Biochemist: What is the target, and where does the binder sit on it?

Structural biologist: It is a TF-B3 domain-containing protein from a plant of the mimosoid clade. The site is mostly strands, with adjoining loops and a little helix. All structures and outcomes here are computed, and none comes from measurement.

Biochemist: The target sequence is: MDPHDPWGVLSLSLTLYDDLWRVKKVLTEDDTSIKNGLVLRKKVVAEMLLPVLGENDERDAQTADGAELWFWDIDTQSLHQLFLKKEASSGPYKITRRWNQEFNKRRKLQANDEIGLQWDRDNVHFNFSVIKRAD

The starting design, a 76-residue minibinder, is: NPELERLKAMNAEMLAGHRLFAELEREERKKDPALAEIYRAISKAFRNEVRRLQRKIYKLEDELEAEDRRTGGGRN

Structure prediction before any mutation:
């Protein structure tokens, strides 16, 4: 950052807060299956989710209950409880429990839809949106 | 289940409150930042109540579903 460029600093701050999707995913058949959750690669979770959730959530994600998460669906203005769970020591993570009821069915998600997650620090939740629908 | 219906009705009211004060905050953000901060705090209180109620709702729904599995498994 250039401390002598207040326009640059202001513009960057607005861009970084308002429109940055931390996670974008093109949904797969597994993500929209009734028996599965939203599948997230271990590296995506480690880099994009755990830093804003904390060490207790990483530990909880390896328990039977999983780590509690809150998704704010900005498209429908609704709040949804979900859980982050690590499936196996070498496997991916999943956003589970009511992913099917609260998102797949409610939002009619399909493979090749693209979703985004953004961290809302003030409200302590992830903002969710369907960025692009499959055709 | 009457308790589940009551909780859902309460949750809908709290969510409406959250939405209302979130919109008021957006409208005042540039005009009166101090007032907008008050609206943000009120909206946050509603959201916290939505979270509390949603935890109860999902827990009750899970318990009712588990009860159905225990009692309904042999009815073919």
């Amino acid at each position: 950052m250039d401390p002598h460029d207040p326009w640059g600093v202001l513009s960057l701050s607005l861009t970084l807060y308002d429109d940055l999707w931390r996670v974008k995913k093109v949904l797969t058949e597994d993500d929209t299956s009734i028996k599965n959750g939203l599948v997230l690669r271990k590296k995506v979770v480690a880099e994009m989710l755990l830093p804003v959730l904390g060490e207790n959530d990483e530990r909880d994600a390896q328990t039977a209950d999983g780590a509690e998460l809150w998704f704010w669906d900005i498209d429908t203005q609704s709040l949804h409880q979900l859980f982050l769970k690590k499936e196996a020591s070498s496997g991916p993570y999943k956003i589970t429990r009511r992913w099917n009821q609260e998102f797949n069915k409610r939002r009619k998600l399909q493979a090749n839809d693209e979703i985004g997650l953004q961290w809302d620090r003030d409200n302590v939740h992830f903002n969710f949106s369907v960025i692009k629908r499959a055709d | 289940n009457p308790e589940l219906e009551r909780l859902k009705a309460m949750n809908a009211e709290m969510l409406a409150g959250h939405r209302l004060f979130a919109e008021l905050e957006r409208e005042e953000r540039k005009k009166d930042p101090a007032l907008a901060e008050i609206y943000r705090a009120i909206s946050k209180a509603f959201r916290n109540e939505v979270r509390r109620l949603q935890r109860k709702i999902y827990k009750l729904e899970d318990e009712l579903e588990a009860e159905d599995r225990r009692t309904g498994g042999g009815r073919n």

How do they meet?

Structural biologist: Binder helix 1 rests against target Trp72 and Gln77. Helix 2 runs from the target's Asp122 loop, across Leu79 and Trp70, to Arg98 and Glu102.

Biochemist: The first round is H18Q/R51A in the binder. Is binding stronger or weaker?

Structural biologist: Much weaker, by prediction. Binder His18 lies against target Trp72, while binder Arg51 lies against Trp70 and hydrogen-bonds to the backbone of Asn123 and Val124. Alanine cannot make those bonds, but the variant has no reliable placement, and the two effects cannot be separated. The start remains the working design.

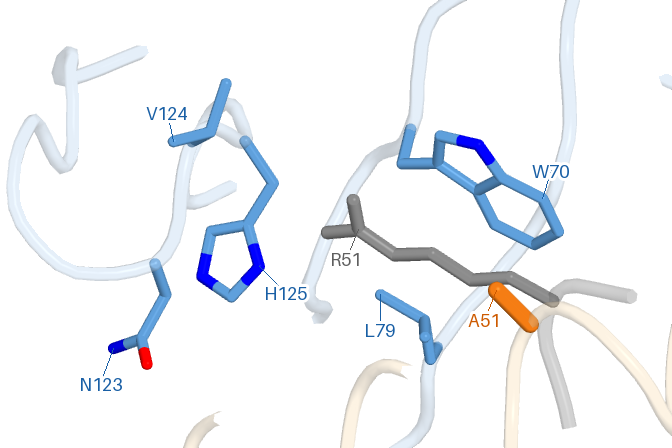
R51A near target Trp70, Asn123 and Val124, with the old side chain gray, the new one orange and target residues blue. The close-ups each come from a single predicted structure, whose polar contacts are dashed; the text goes by what most predictions agree on, which may be fewer bonds.

Biochemist: How would you characterise the outcome of Q54V?

Structural biologist: Greatly improved predicted binding. On helix 2, valine gives up glutamine's hydrogen bonds to the target backbone at Leu79 and Gln81 but still touches Trp70, and binder Tyr58 gains packing and a hydrogen bond with target His80. A compact nonpolar group may let the helix settle better. This becomes the working design.

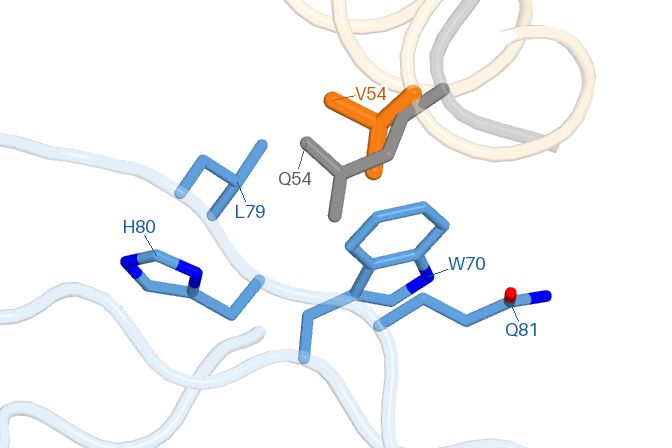
Q54V with target Trp70, Leu79, His80 and Gln81.

Biochemist: Does it bind better with R40Y?

Structural biologist: No, it is predicted to bind about the same. Arg40, on binder helix 2, pairs with target Asp122 at the start but has no stable partner in the working design. Tyrosine hydrogen-bonds to the Asp122 backbone without evident benefit, so arginine stays.

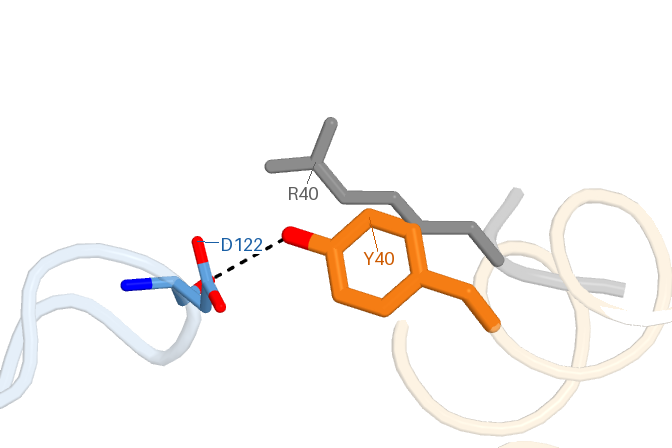
R40Y beside target Asp122.

Biochemist: Does D62Y cost us anything?

Structural biologist: No, modelled binding holds. Binder Asp62, late in helix 2, forms a salt bridge with target Arg98, whereas tyrosine finds no lasting contact. That bridge seems dispensable, but with nothing gained, Asp62 stays.

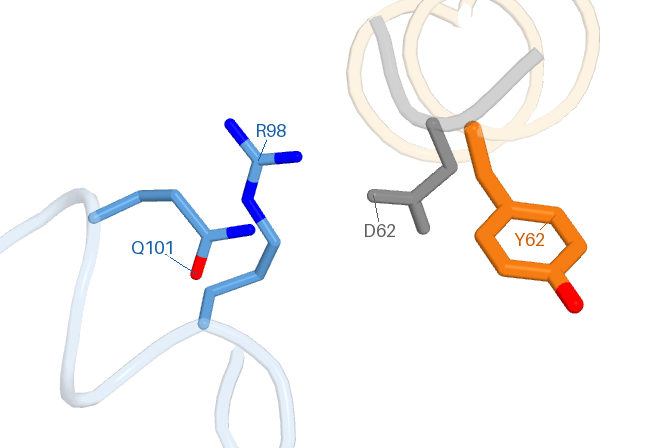
D62Y near target Arg98 and Gln101.

Biochemist: Is Y58L likely to gain or lose affinity?

Structural biologist: It is predicted to lose a great deal. Tyr58, on binder helix 2, nestles among target His80, Gln81, Arg98 and Glu102, hydrogen-bonding to His80 and Glu102. Leucine keeps only the packing with Gln81 and Arg98, suggesting that hydrophobic bulk alone is inadequate in this polar patch. Tyrosine stays.

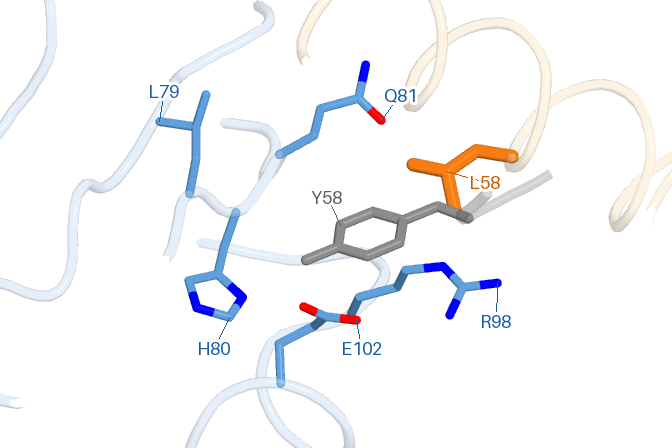
Y58L among target His80, Gln81, Arg98 and Glu102.

Biochemist: What would you expect from R51F/Y58N?

Structural biologist: Expect much weaker binding. Binder Phe51 touches target Trp70 and Leu79 but cannot supply arginine's bonds to the loop backbone. Binder Asn58 bonds to target Gln81 and touches Arg98, losing His80 and Glu102. Either substitution could be costly, and neither is kept.

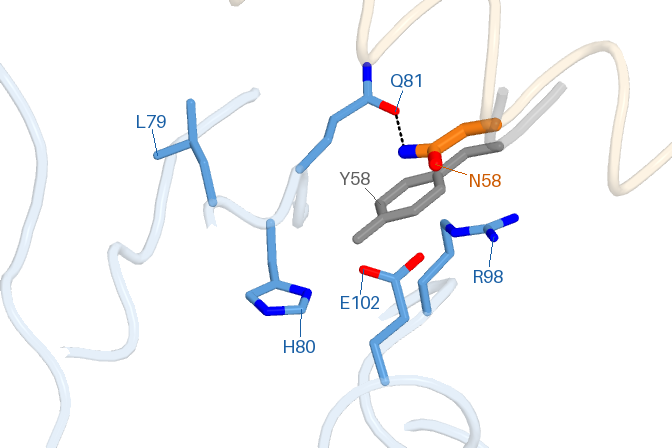
Y58N among target His80, Gln81, Arg98 and Glu102.

Biochemist: Stronger or weaker with V54S/Y58S?

Structural biologist: Far weaker in the prediction, so the pair is dropped. Binder Ser54 retains target Trp70 and adds Gln81, but Ser58 trades tyrosine's network for packing and a hydrogen bond with target Arg98 alone. Binder Asp62 also switches its salt bridge from Arg98 to Arg97. The serines probably fill too little space, though their separate costs are unknown.

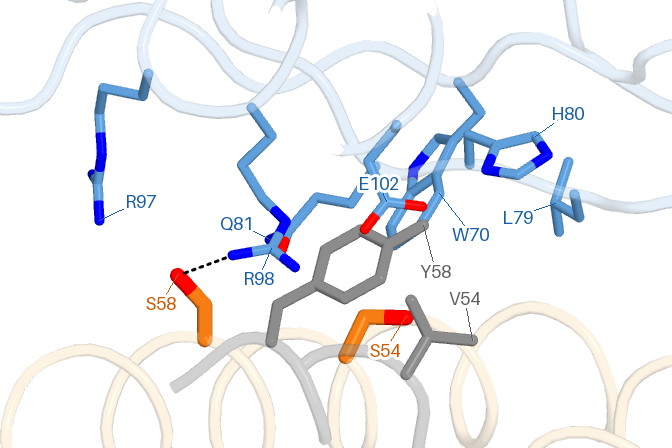
V54S/Y58S with target Trp70, Gln81, Arg97 and Arg98.

Biochemist: How does binding fare with R51M/Y58K?

Structural biologist: It is predicted to be severely impaired, and neither substitution stays. No dependable arrangement emerges for the complex, so I cannot describe new contacts. Methionine lacks arginine's hydrogen-bond donors, and lysine might bring unwelcome positive charge near target Arg98.

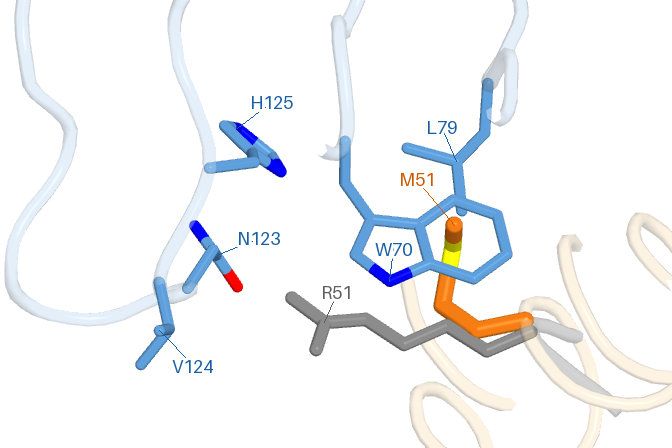
R51M laid onto the earlier design's pose, near target Trp70, Asn123 and Val124.

Biochemist: Is binding better with R51M/Y58D?

Structural biologist: No, it is computed to be far worse, again with an uncertain binding position. Aspartate might seem a match for target Arg98, but it lacks tyrosine's ring and could repel target Glu102. Both charges at binder position 58 come paired with R51M, so neither is judged alone. The working design stands.

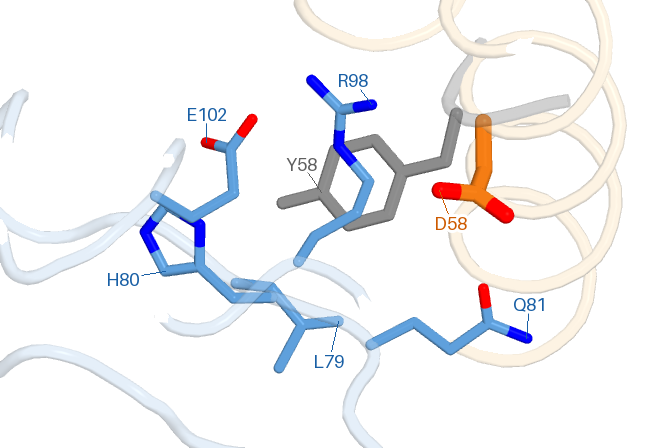
Y58D laid onto the earlier design's pose, near target His80, Arg98 and Glu102.

Biochemist: Is there a cost to R40Q/Y58H?

Structural biologist: No, predicted binding holds. Binder Gln40, like the arginine, has no regular partner. Binder His58 loses target His80 and Glu102 but packs against Gln81 and Arg98, with a hydrogen bond to Gln81 and a backbone hydrogen bond with Arg98. Binder His18 also regains target Trp72. A polar aromatic ring may stand in for tyrosine, though the pair is not adopted.

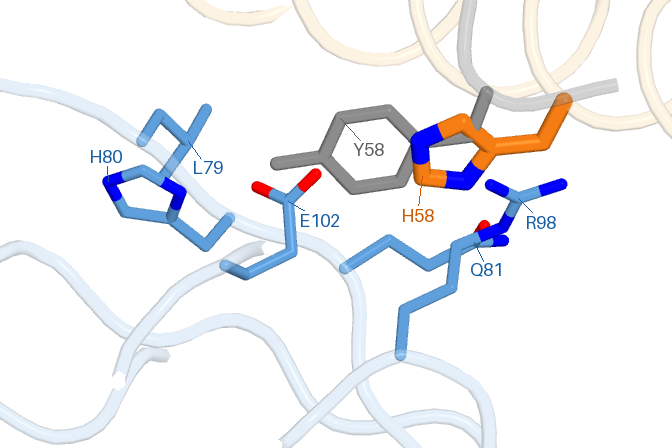
Y58H among target His80, Gln81, Arg98 and Glu102.

Biochemist: Should R51L gain or lose affinity?

Structural biologist: It is expected to lose heavily. The variant cannot be placed with any certainty. Leucine could in principle cover target Trp70, but its side chain cannot bond to the Asn123 and Val124 backbone. This single substitution points directly to binder Arg51's importance, and arginine stays.

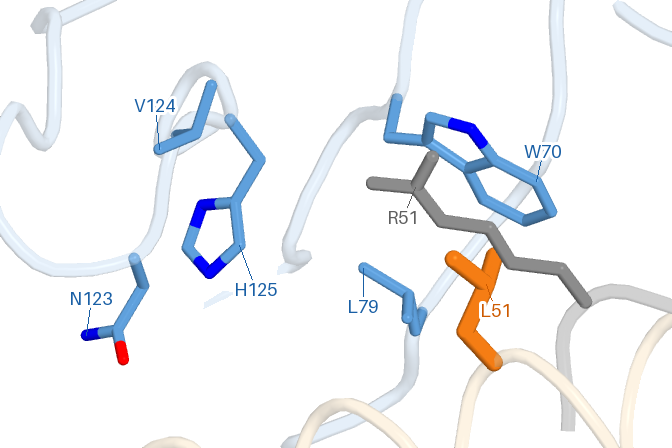
R51L near target Trp70, Asn123 and Val124.

Biochemist: What do you expect of R47Y/R51M?

Structural biologist: Expect weaker binding. Arg47, on binder helix 2, touches target Asn123 and bonds to its backbone; tyrosine instead meets Leu79 and His125, hydrogen-bonding to the latter. Binder Met51 touches target Trp70 and Leu79 without the loop bonds. Binder His18 gains target Trp72, while Tyr58 loses its packing with target His80. Tyr47 may partly offset losing Arg51, but neither substitution is kept.

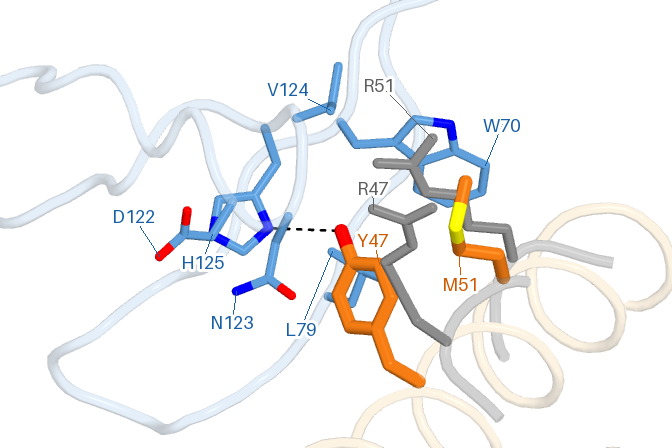
R47Y/R51M with target Trp70, Leu79, Asn123 and His125.

Biochemist: Which word fits R47I/E65Q, stronger or weaker?

Structural biologist: Neither; predicted binding is about equal. Binder Ile47 leaves target Asn123 for the nonpolar surfaces of Trp72 and Leu79. Further along helix 2, Gln65 loses glutamate's salt bridge to target Arg98, while binder Arg40 regains its bridge to Asp122. Gains and losses may cancel, and the working design is unchanged.

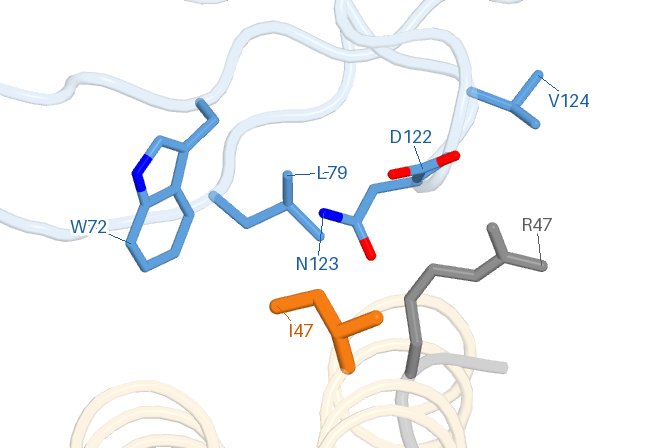
R47I near target Trp72, Leu79 and Asn123.

Biochemist: How would you describe the round with M14A/R47L?

Structural biologist: Improved binding, as modelled. Position 14, on binder helix 1, makes no persistent target contact with either side chain. Binder Leu47 still touches target Asn123 without the hydrogen bond, and target Asp122 gains a salt bridge from binder Arg40 and a bond to its backbone from Lys44. The loop may be held better, though neither substitution can be credited alone. Both enter the working design.

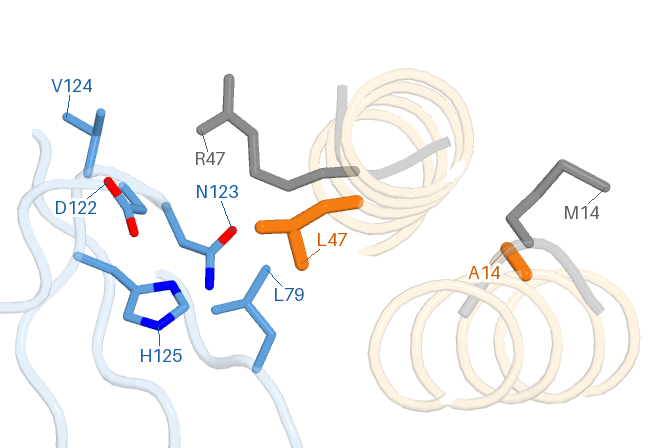
M14A/R47L with target Leu79, Asp122 and Asn123.

Biochemist: Does R51Y make it bind better?

Structural biologist: No, the prediction is far worse. Binder Tyr51 touches target Trp70 and Leu79 and bonds to His125 and the Asn123 backbone. However, the Val124 bond disappears, as do binder Arg40's bridge to target Asp122 and binder Glu61's packing with target Arg98. Perhaps the rigid ring shifts the helix where flexible arginine fits. Arg51 stays.

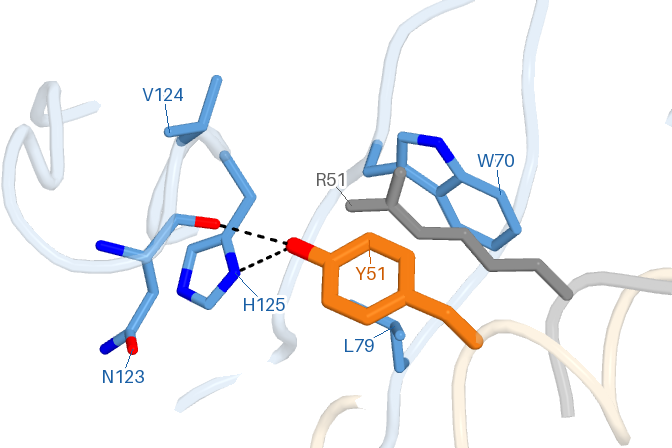
R51Y with target Trp70, Leu79, Asn123, Val124 and His125.

Biochemist: Do we give anything up with V50K?

Structural biologist: Yes, predicted binding falls. Both side chains reach target Leu79 from helix 2, but with lysine, binder Lys44 loses its bond to target Asp122, and binder Glu61 its packing with Arg98. A long, charged residue probably suits this nonpolar contact poorly, so valine stays.

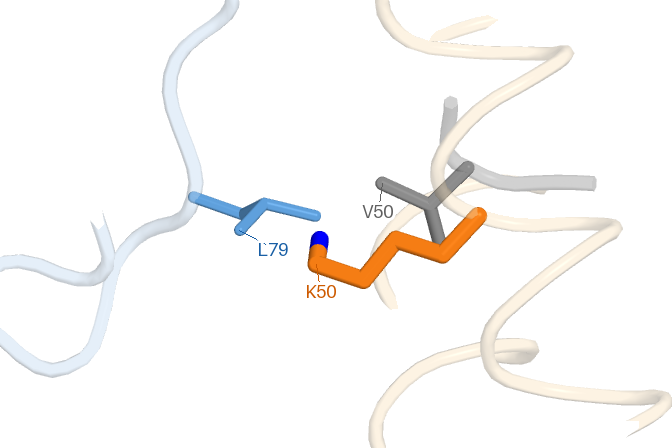
V50K beside target Leu79.

Biochemist: Is L15T/R19I likely to gain or lose affinity?

Structural biologist: It is predicted to gain. On binder helix 1, Thr15 keeps leucine's contact with target Trp72, while Ile19 keeps arginine's contact with Gln77 and adds Trp72. Binder Val54 also reaches target Gln81. The branched side chains may fit the tryptophan more snugly, though their contributions are not separated. Both are carried forward.

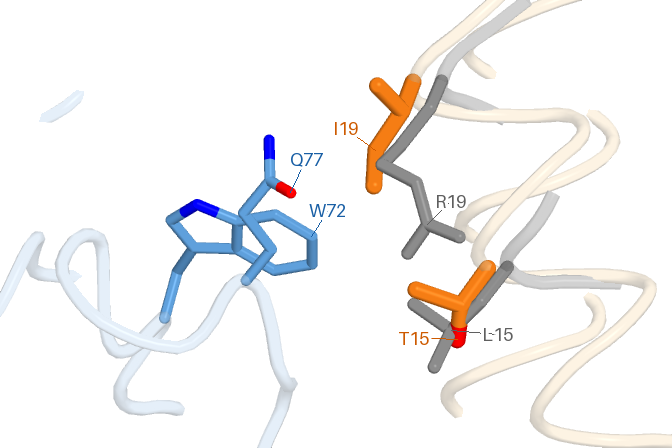
L15T/R19I with target Trp72 and Gln77.

Biochemist: Which design is best overall?

Structural biologist: The one carrying M14A/L15T/R19I/R47L/Q54V. It is predicted to bind far better than the start, with a confidently modelled interface.

Its sequence is: NPELERLKAMNAEATAGHILFAELEREERKKDPALAEIYRAISKAFLNEVRRLVRKIYKLEDELEAEDRRTGGGRN

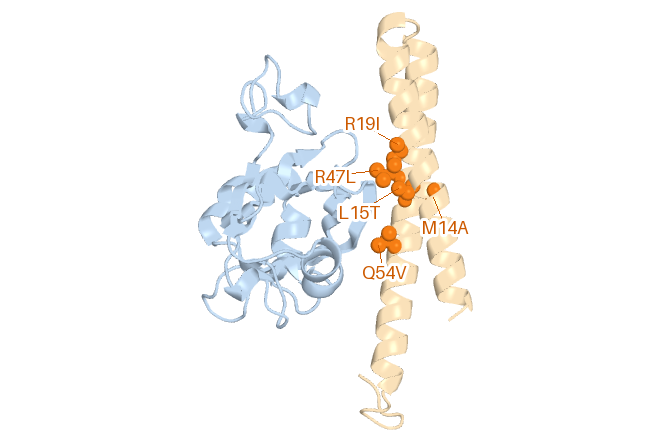
The whole final complex, with the target pale blue, the binder pale orange and side chains that differ from the start as orange spheres.

Biochemist: So what does this target want from a binder?

Structural biologist: The predictions favor two anchors on binder helix 2. One is arginine at 51, lying against target Trp70 and bonding to the loop backbone at Asn123. The other is a polar aromatic at 58, beside target Gln81 and Arg98: tyrosine, or possibly histidine.

Around them, they favor modestly sized nonpolar binder residues: valine at 54 against target Trp70, valine at 50 against Leu79, and leucine at 47 against Asn123, the latter seen only alongside binder Ala14. On helix 1, they favor Thr15 and Ile19 together, joining His18 around target Trp72. The outer salt bridges, from binder positions 40, 62 and 65, appear more negotiable.

They argue against replacing binder Arg51, putting lysine at 50, or returning to glutamine at 54. Nonaromatic residues at 58 also fare badly, although only leucine is assessed alone. Here, a side chain's fit seems to matter more than simply adding hydrogen bonds.